# Mutating a nanobody against a Wohlfahrtiimonas helix-turn-helix protein

The target is a helix-turn-helix domain-containing protein from Wohlfahrtiimonas.

Target sequence: MTKKSLTNKLVYMLDILSHTSLNKLEAPRYGDTCINSTKSELEAKGCKFDHVDEMIPNRFGSESKFRRYYLIFIPEHLQKELDEYRKEKSAQPSKVKAPHSGTK

Starting nanobody, numbered sequentially rather than by an antibody scheme: QVQLQESGGGLVQAGGSLRLSCAASGIISEIIFRAWYRQTPGKQRERIAIITKKGETYYVDSVKGRFTISRDDAKNTMYLQMNSLIPEDTAVYYCNLAVLEGGTIEDFWGRGTQVTVSS

Predicted starting complex, target first:
Amino acid sequence: MTKKSLTNKLVYMLDILSHTSLNKLEAPRYGDTCINSTKSELEAKGCKFDHVDEMIPNRFGSESKFRRYYLIFIPEHLQKELDEYRKEKSAQPSKVKAPHSGTK
Amino acid sequence: QVQLQESGGGLVQAGGSLRLSCAASGIISEIIFRAWYRQTPGKQRERIAIITKKGETYYVDSVKGRFTISRDDAKNTMYLQMNSLIPEDTAVYYCNLAVLEGGTIEDFWGRGTQVTVSS
């Protein structure tokens, strides 16, 4: 048995962030109501992020500033946990109910 | 309509070197980062090297010290210098460009170039 350093929520968000950058407007689409906290927790565990500030038009004719985070580095111990998560995820049908399924 | 074209792949003996190039055209927006990925059959595409807009580089452990990502902004070209190649490096290599477009990061991919390392 290996000790896990990531909660189910953190490994789910790490998977998303490994392929997608997010700002605070977008993160709730994935069930994450505080992307800054998620980023900080992953950084504390050794991930590295960069950011860009986006100016997004609002309904009042001006622009609001939002910080977009993108993941640039995953340390090896977290990559192993992510790999295990991905194996378990791909063993479960998560899309259209195609009855193809292998067990591995 | 960013377009990416890889070149420099091929067959090489273990211990050898290759330099991959990726020429980009049609860039009209801010580039956020550049990356190289590789993929072996039946596996997910793996990001192995990234260079940020500030010029900071990061590598996965399996290539660190052997591979170097770089760029030439004047030619809109990125490179992957691959040294001390081993058979495990055999894969299709893809260049990746992440562009900030309309407030959203968009990924663009090359068609891929095969690298084969013989023992």

All structures and binding outcomes here are computed predictions, not measurements.

Mutant 1. The L100G+T104I+D107N variant shows poorer predicted binding than the starting nanobody. Within CDR3, it removes a leucine side chain, makes a threonine site hydrophobic and neutralizes an aspartate. Neither molecule is placed reliably on the target, so contacts cannot explain the loss. The starting sequence remains the working design.

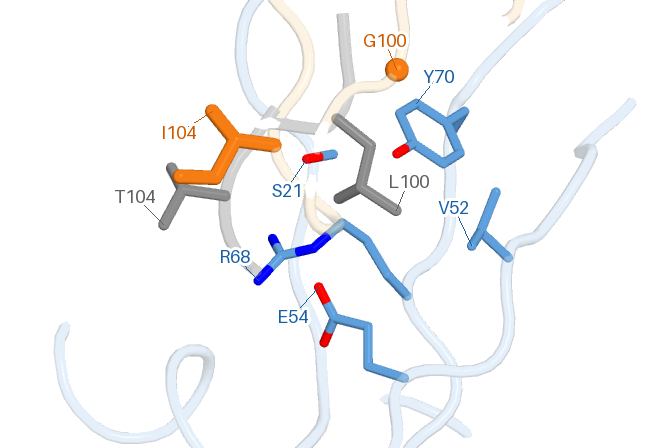
T104I and L100G beside target Val52, Glu54, Arg68 and Tyr70, with old side chains gray, new ones orange and target residues blue. In every panel, a dashed line is a polar contact in that particular model; the text follows the consensus of the predictions, so the two can differ.

Mutant 2. With I32M+F33T, the binder is expected to bind the target less readily. In CDR1, a branched side chain becomes a flexible one and an aromatic ring gives way to a small polar group. The binding geometry is still uncertain, leaving the cause open, and both mutations are dropped.

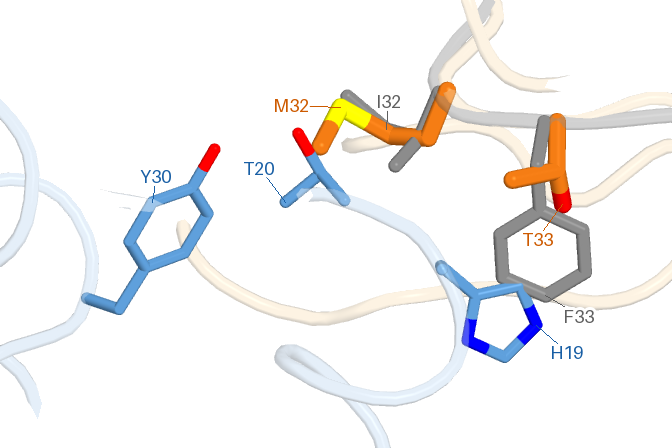
I32M and F33T near target His19, Thr20 and Tyr30, with the old binder superimposed on the new pose.

Mutant 3. The modelled interaction between the target and the I32L+D107S variant benefits. A well-defined complex emerges, in which CDR1 Leu32 rests against target Val52 and Tyr70, while CDR3 Ser107 makes no lasting contact. Leucine branches farther from the backbone than isoleucine and may fit this nonpolar strand surface better, although the lost charge at 107 could also contribute. This mutant becomes the working design.

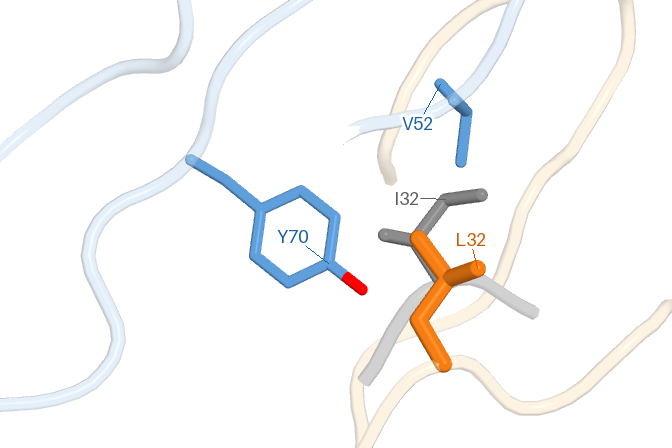
I32L beside target Val52 and Tyr70.

Mutant 4. Per the model, binding after Y58W+G103L moves sharply downward relative to the working design. Beforehand, CDR2 Tyr58 lies against target Lys48, Ile72 and Phe73, and CDR3 Gly103 grazes target Glu54 and Arg68. Afterward, no arrangement is convincing. The larger indole may crowd its site, or leucine may restrict a loop that relies on glycine's flexibility.

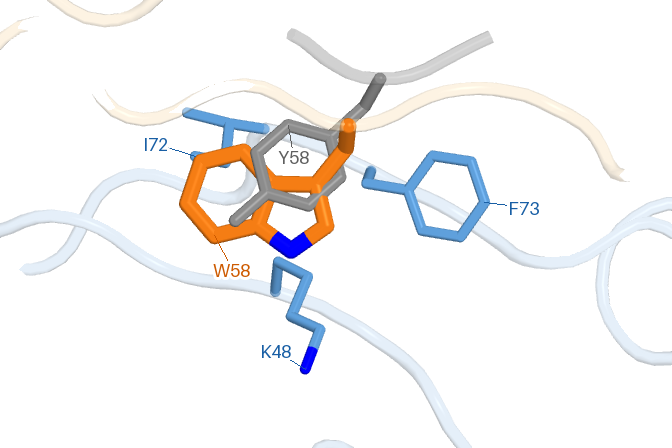
Y58W beside target Lys48, Ile72 and Phe73.

Mutant 5. Put simply, Y58E+T104N is predicted to make this binder stick much less tightly. The complex loses its definition. Binder Thr104 only brushes target Glu54, so suspicion falls more on position 58. Glutamate could in principle pair with target Lys48, but it offers target Ile72 and Phe73 a charge in place of an aromatic face.

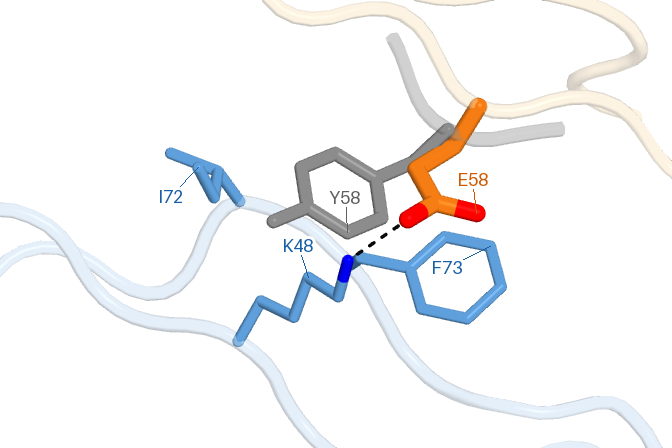
Y58E with target Lys48, Ile72 and Phe73.

Mutant 6. Introduced into this binder, Y58N+L100R is a large setback for computed binding. The mutant has no dependable placement. Asparagine is probably too short and polar to cover target Ile72 and Phe73 as tyrosine does, and arginine brings a charge to where binder Leu100 lightly meets target Val52. Either could be responsible.

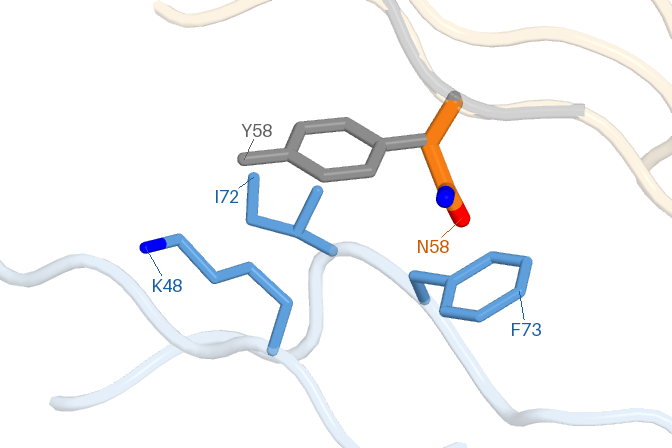
Y58N near target Lys48, Ile72 and Phe73, with the mutant superimposed on the earlier pose.

Mutant 7. The Y58I+T104S variant shows poorer predicted binding. Here the complex stays defined. Binder Ile58 keeps target Lys48 and Phe73 but misses Ile72, which also loses its contact with binder Thr52. In CDR3, Ser104 lets go of target Glu54, while Ile105 picks up target Ser21. An aliphatic side chain seems to do only part of the tyrosine ring's job, and the working design is unchanged.

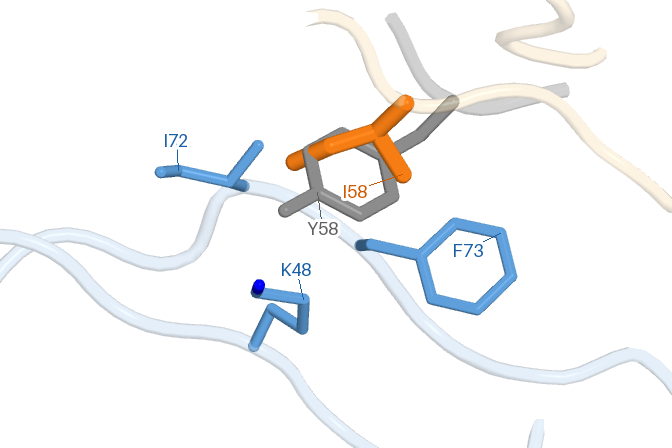
Y58I beside target Lys48, Ile72 and Phe73.

Mutant 8. With F33W+Y58R, the binder is expected to bind the target far less readily. In the working design, CDR1 Phe33 leans on target Tyr70, one aromatic side chain against another. The mutant cannot be positioned with confidence. Tryptophan may be too bulky for that pairing, and a flexible arginine at 58 may be repelled by target Lys48.

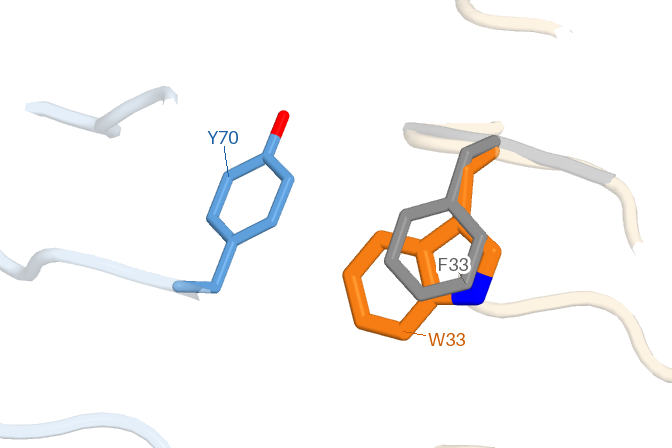
F33W near target Tyr70, with the mutant superimposed on the earlier pose.

Mutant 9. The modelled interaction between the target and the I50M+I105T variant suffers. CDR2 Ile50 had been touching target Ile72, and CDR3 Ile105 target Arg68 and Tyr70, but the new contacts are uncertain. Methionine is harder to immobilize than isoleucine and threonine offers less nonpolar surface, so either may loosen the fit against the target's strands.

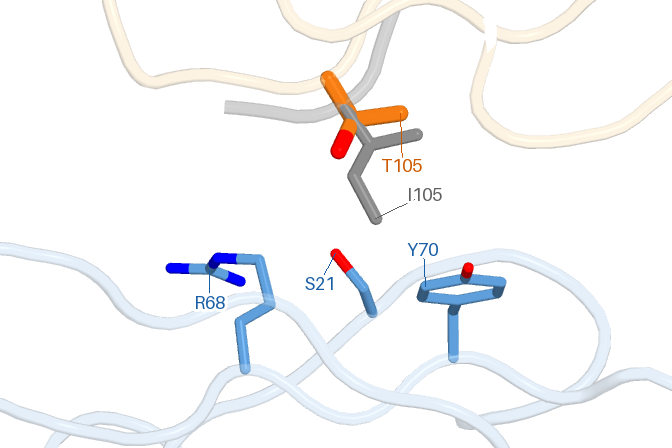
I105T near target Ser21, Arg68 and Tyr70, with the mutant overlaid on the earlier pose.

Mutant 10. Per the model, binding after F33Y+Y58W moves steeply downward. No reliable complex remains, even though the binder residues that faced target Tyr70 and Phe73 are both still aromatic. Tryptophan at 58 also accompanies the large loss in mutant 4, which suggests that ring size and shape matter there. The added hydroxyl at 33 cannot be judged separately.

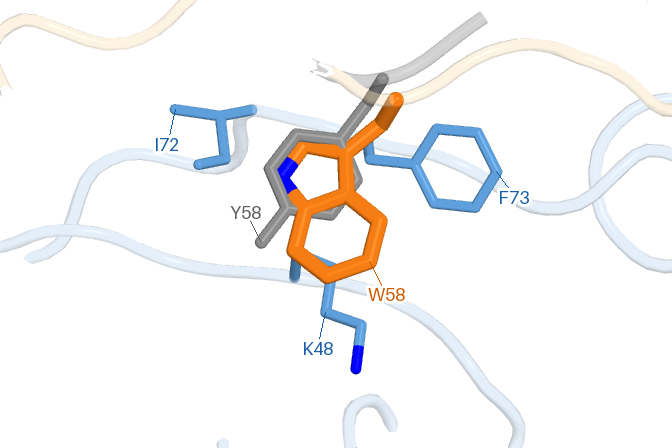
Y58W with target Lys48, Ile72 and Phe73.

Mutant 11. Put simply, I50W+Y59S+G103K makes this binder stick far less tightly in the prediction. Its position on the target becomes unclear. Tryptophan may overfill the space where binder Ile50 meets target Ile72. The mutant also gives up Tyr59, which skims target Phe73, and the backbone freedom of Gly103, so the blame cannot be assigned.

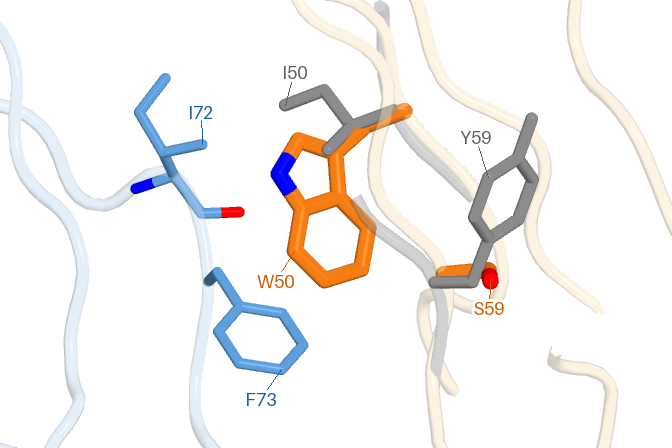
I50W and Y59S near target Ile72 and Phe73, with the mutant overlaid on the earlier pose.

Mutant 12. Introduced into this binder, F33H+T52I+Y58E is a major setback for predicted binding. No trustworthy geometry results. Histidine offers target Tyr70 a smaller, more polar ring, isoleucine adds bulk where binder Thr52 meets target Ile72, and glutamate again places a charge by a largely nonpolar patch. The working design still carries only I32L+D107S.

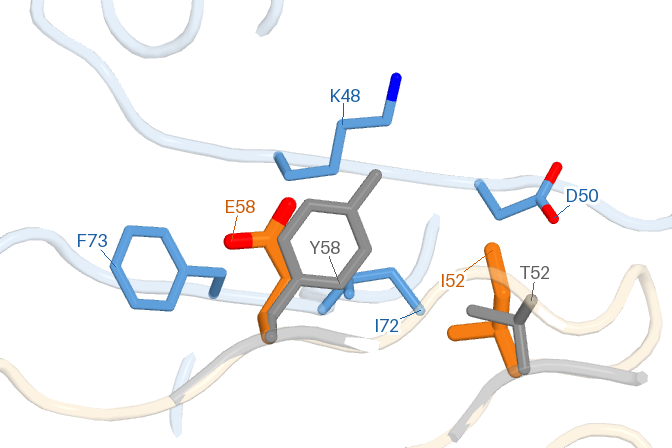
Y58E and T52I near target Lys48, Asp50, Ile72 and Phe73, with the mutant overlaid on the earlier pose.

Mutant 13. The A98L+I105V+S107D variant shows much better predicted binding. In CDR3, Leu98 reaches target Tyr70, whereas alanine had no stable partner. Val105 gives up isoleucine's contact with that tyrosine, stays against target Arg68, and meets target Glu54 through both packing and a backbone hydrogen bond. The restored Asp107 just reaches target His19. The nanobody also shifts: framework Gln44 hydrogen-bonds to target Asp15 and rests on His19, and the backbone of binder Arg45 bonds to that histidine, while binder Arg47 loses its bond to the backbone of target Ile72. Leucine may take over the covering of Tyr70 as the smaller valine lets the loop settle, but no mutation is tested alone. All three enter the working design.

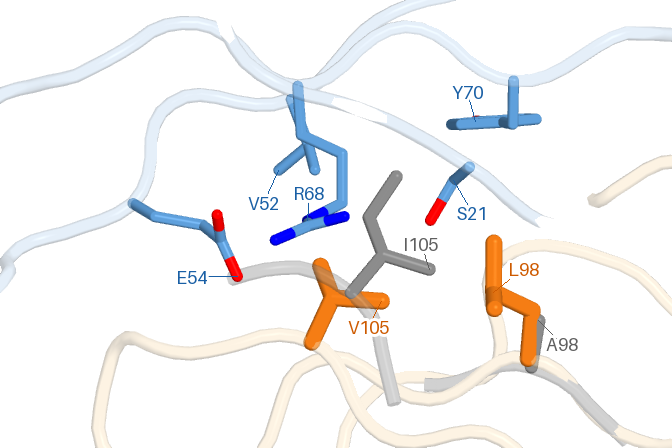
I105V and A98L near target Val52, Glu54, Arg68 and Tyr70, with the old binder superimposed on the new pose.

Mutant 14. With Y58H+V105A, the binder is expected to bind the target less readily. In the working design, Tyr58 now hydrogen-bonds to target Lys48 besides lying against Lys48, Ile72 and Phe73; His58 retains only Phe73. Binder Ala105 preserves the backbone bond to target Glu54 but loses the packing against Glu54 and Arg68, and binder Gln44 slips off target His19. Both replacements appear too small for their sites.

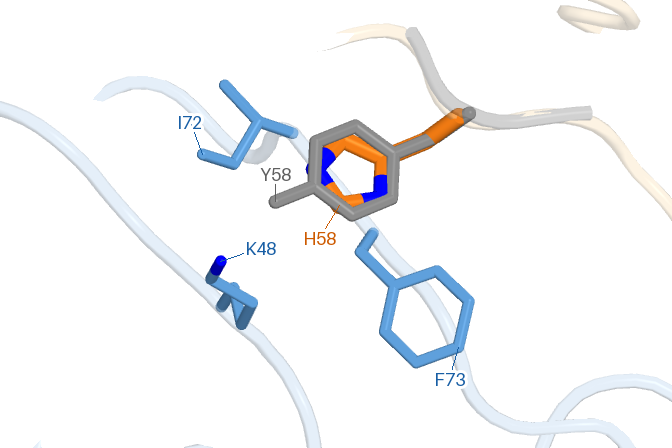
Y58H beside target Lys48, Ile72 and Phe73.

Mutant 15. The computed interaction between the target and the Y58W+V105R+D107E variant suffers badly. The complex is no longer well defined. Tryptophan lacks the hydroxyl that tyrosine can offer target Lys48, arginine at 105 may be repelled by target Arg68 despite the nearby Glu54, and glutamate lengthens the acidic side chain next to target His19. Any of these could contribute.

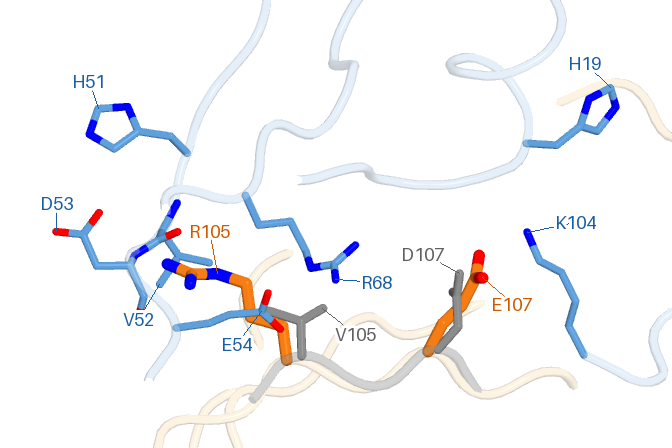
V105R and D107E near target His19, Val52, Glu54 and Arg68, with the mutant superimposed on the earlier pose.

Mutant 16. Per the model, binding after L100W+T104K moves neither clearly up nor down. Binder Trp100 keeps leucine's contact with target Val52 and extends to Glu54, while Lys104 loses threonine's faint contact with target Glu54 and Met55. As the nanobody shifts, its Arg47 regains the bond to the backbone of target Ile72, but its Gln44 and Arg45 lose their links to target Asp15 and His19. Gains and losses seem to cancel, and neither mutation is kept.

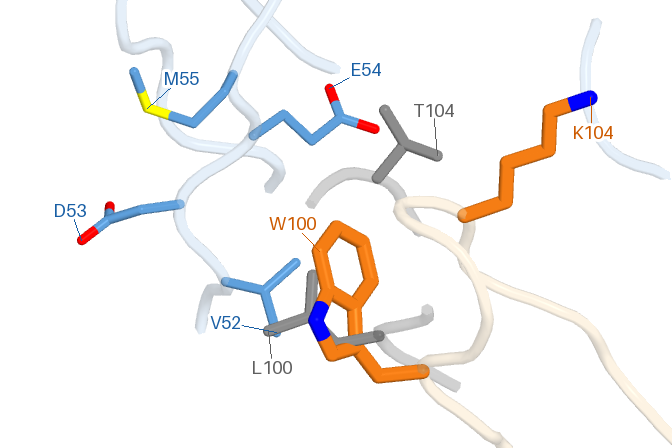
L100W and T104K beside target Val52, Asp53, Glu54 and Met55.

Mutant 17. Put simply, Y58R+L100I+G103R is predicted to make this binder stick much less tightly. In the working design, Gly103 forms a backbone-to-backbone hydrogen bond with target Met55, and Leu100 sits on target Val52. The mutant has no credible placement. Losing glycine may distort the loop, isoleucine may fit differently, and arginine at 58 again brings a like charge toward target Lys48.

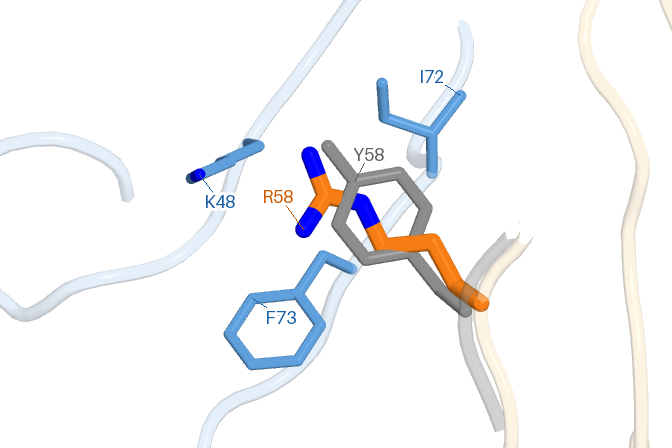
Y58R beside target Lys48, Ile72 and Phe73.

Mutant 18. Introduced into this binder, T104R+E106G is an improvement for predicted binding. Whereas Thr104 only skims target Glu54 and Met55, Arg104 lies against target Ile56. Position 106 has no persistent contact before or after, but glycine may relax CDR3 or help by removing a negative charge. Lysine at 104 finds no partner in mutant 16, hinting that positive charge alone is not enough, although its companion mutation differs. Both mutations join the working design.

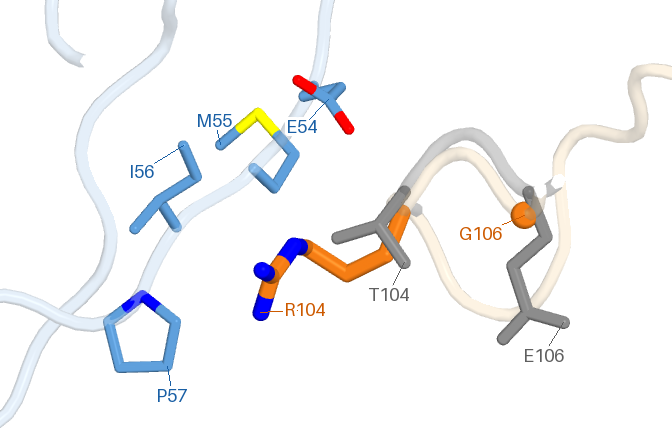
T104R and E106G beside target Glu54, Met55, Ile56 and Pro57.

Mutant 19. The D107E+F108Y variant shows far poorer predicted binding. Binder Glu107 loses aspartate's glancing contact with target His19, and neither ring at 108 steadily engages the target. The nanobody shifts, however, breaking hydrogen bonds from framework Tyr37 to the backbone of target Ser18 and from framework Gln44 to target Asp15 and Lys89. These conservative changes at the base of CDR3 probably act indirectly, by altering how the framework sits. They are not kept.

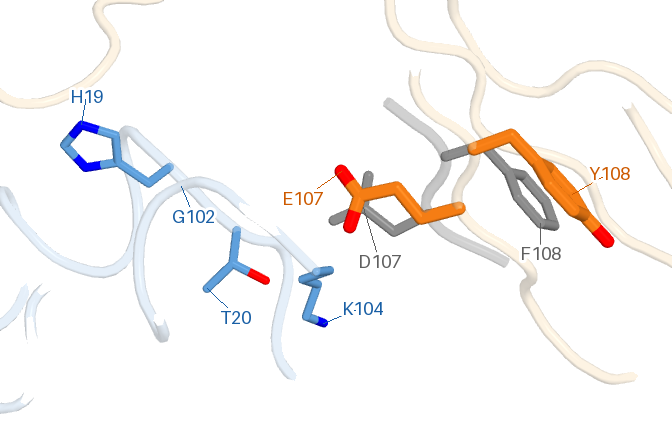
D107E and F108Y near target His19 and Thr20.

The best design overall is mutant 18, which is predicted to bind far better than the start and has a confidently modelled interface. It carries I32L+A98L+T104R+I105V+E106G, with position 107 back at its original aspartate.

Final sequence: QVQLQESGGGLVQAGGSLRLSCAASGIISEILFRAWYRQTPGKQRERIAIITKKGETYYVDSVKGRFTISRDDAKNTMYLQMNSLIPEDTAVYYCNLLVLEGGRVGDFWGRGTQVTVSS

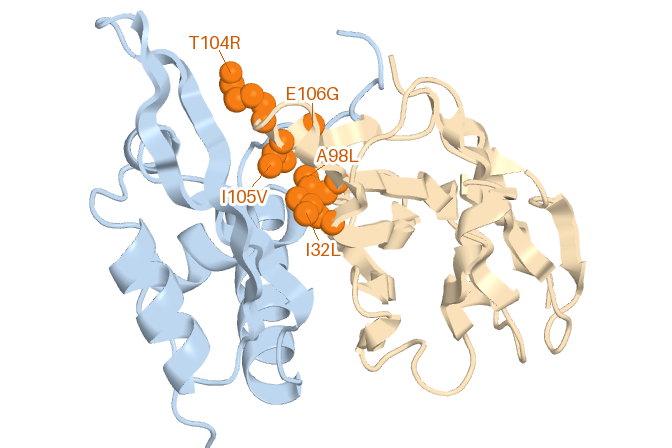
The whole final complex, with the target pale blue, the binder pale orange and side chains that differ from the start as orange spheres.

The predictions favor a binder that covers the target's strands with closely fitted nonpolar and aromatic side chains. Binder Leu32, Phe33, Leu98 and Leu100 share the surface of target Val52 and Tyr70. Binder Ile50, Thr52 and Tyr58 gather around target Ile72, with the tyrosine also spanning Lys48 and Phe73. Every mutant that replaces Tyr58 fares worse, though always in the company of other mutations.

Along target Glu54 to Ile56, the favored CDR3 has glycine at 103 and a compact valine at 105, both making backbone hydrogen bonds, and a long arginine at 104 paired with glycine at 106. The framework supplies polar anchors: Tyr37 bonds to the backbone of target Ser18, Gln44 to target Asp15 and Lys89, and Arg47 to the backbone of target Leu71.

The predictions disfavor combinations that put charge or extra bulk at binder position 58, replace Phe33, Ile50 or Gly103, put alanine, threonine or arginine at 105, or lengthen Asp107 to glutamate. Because the mutations always come in groups, each preference for a single position remains an inference.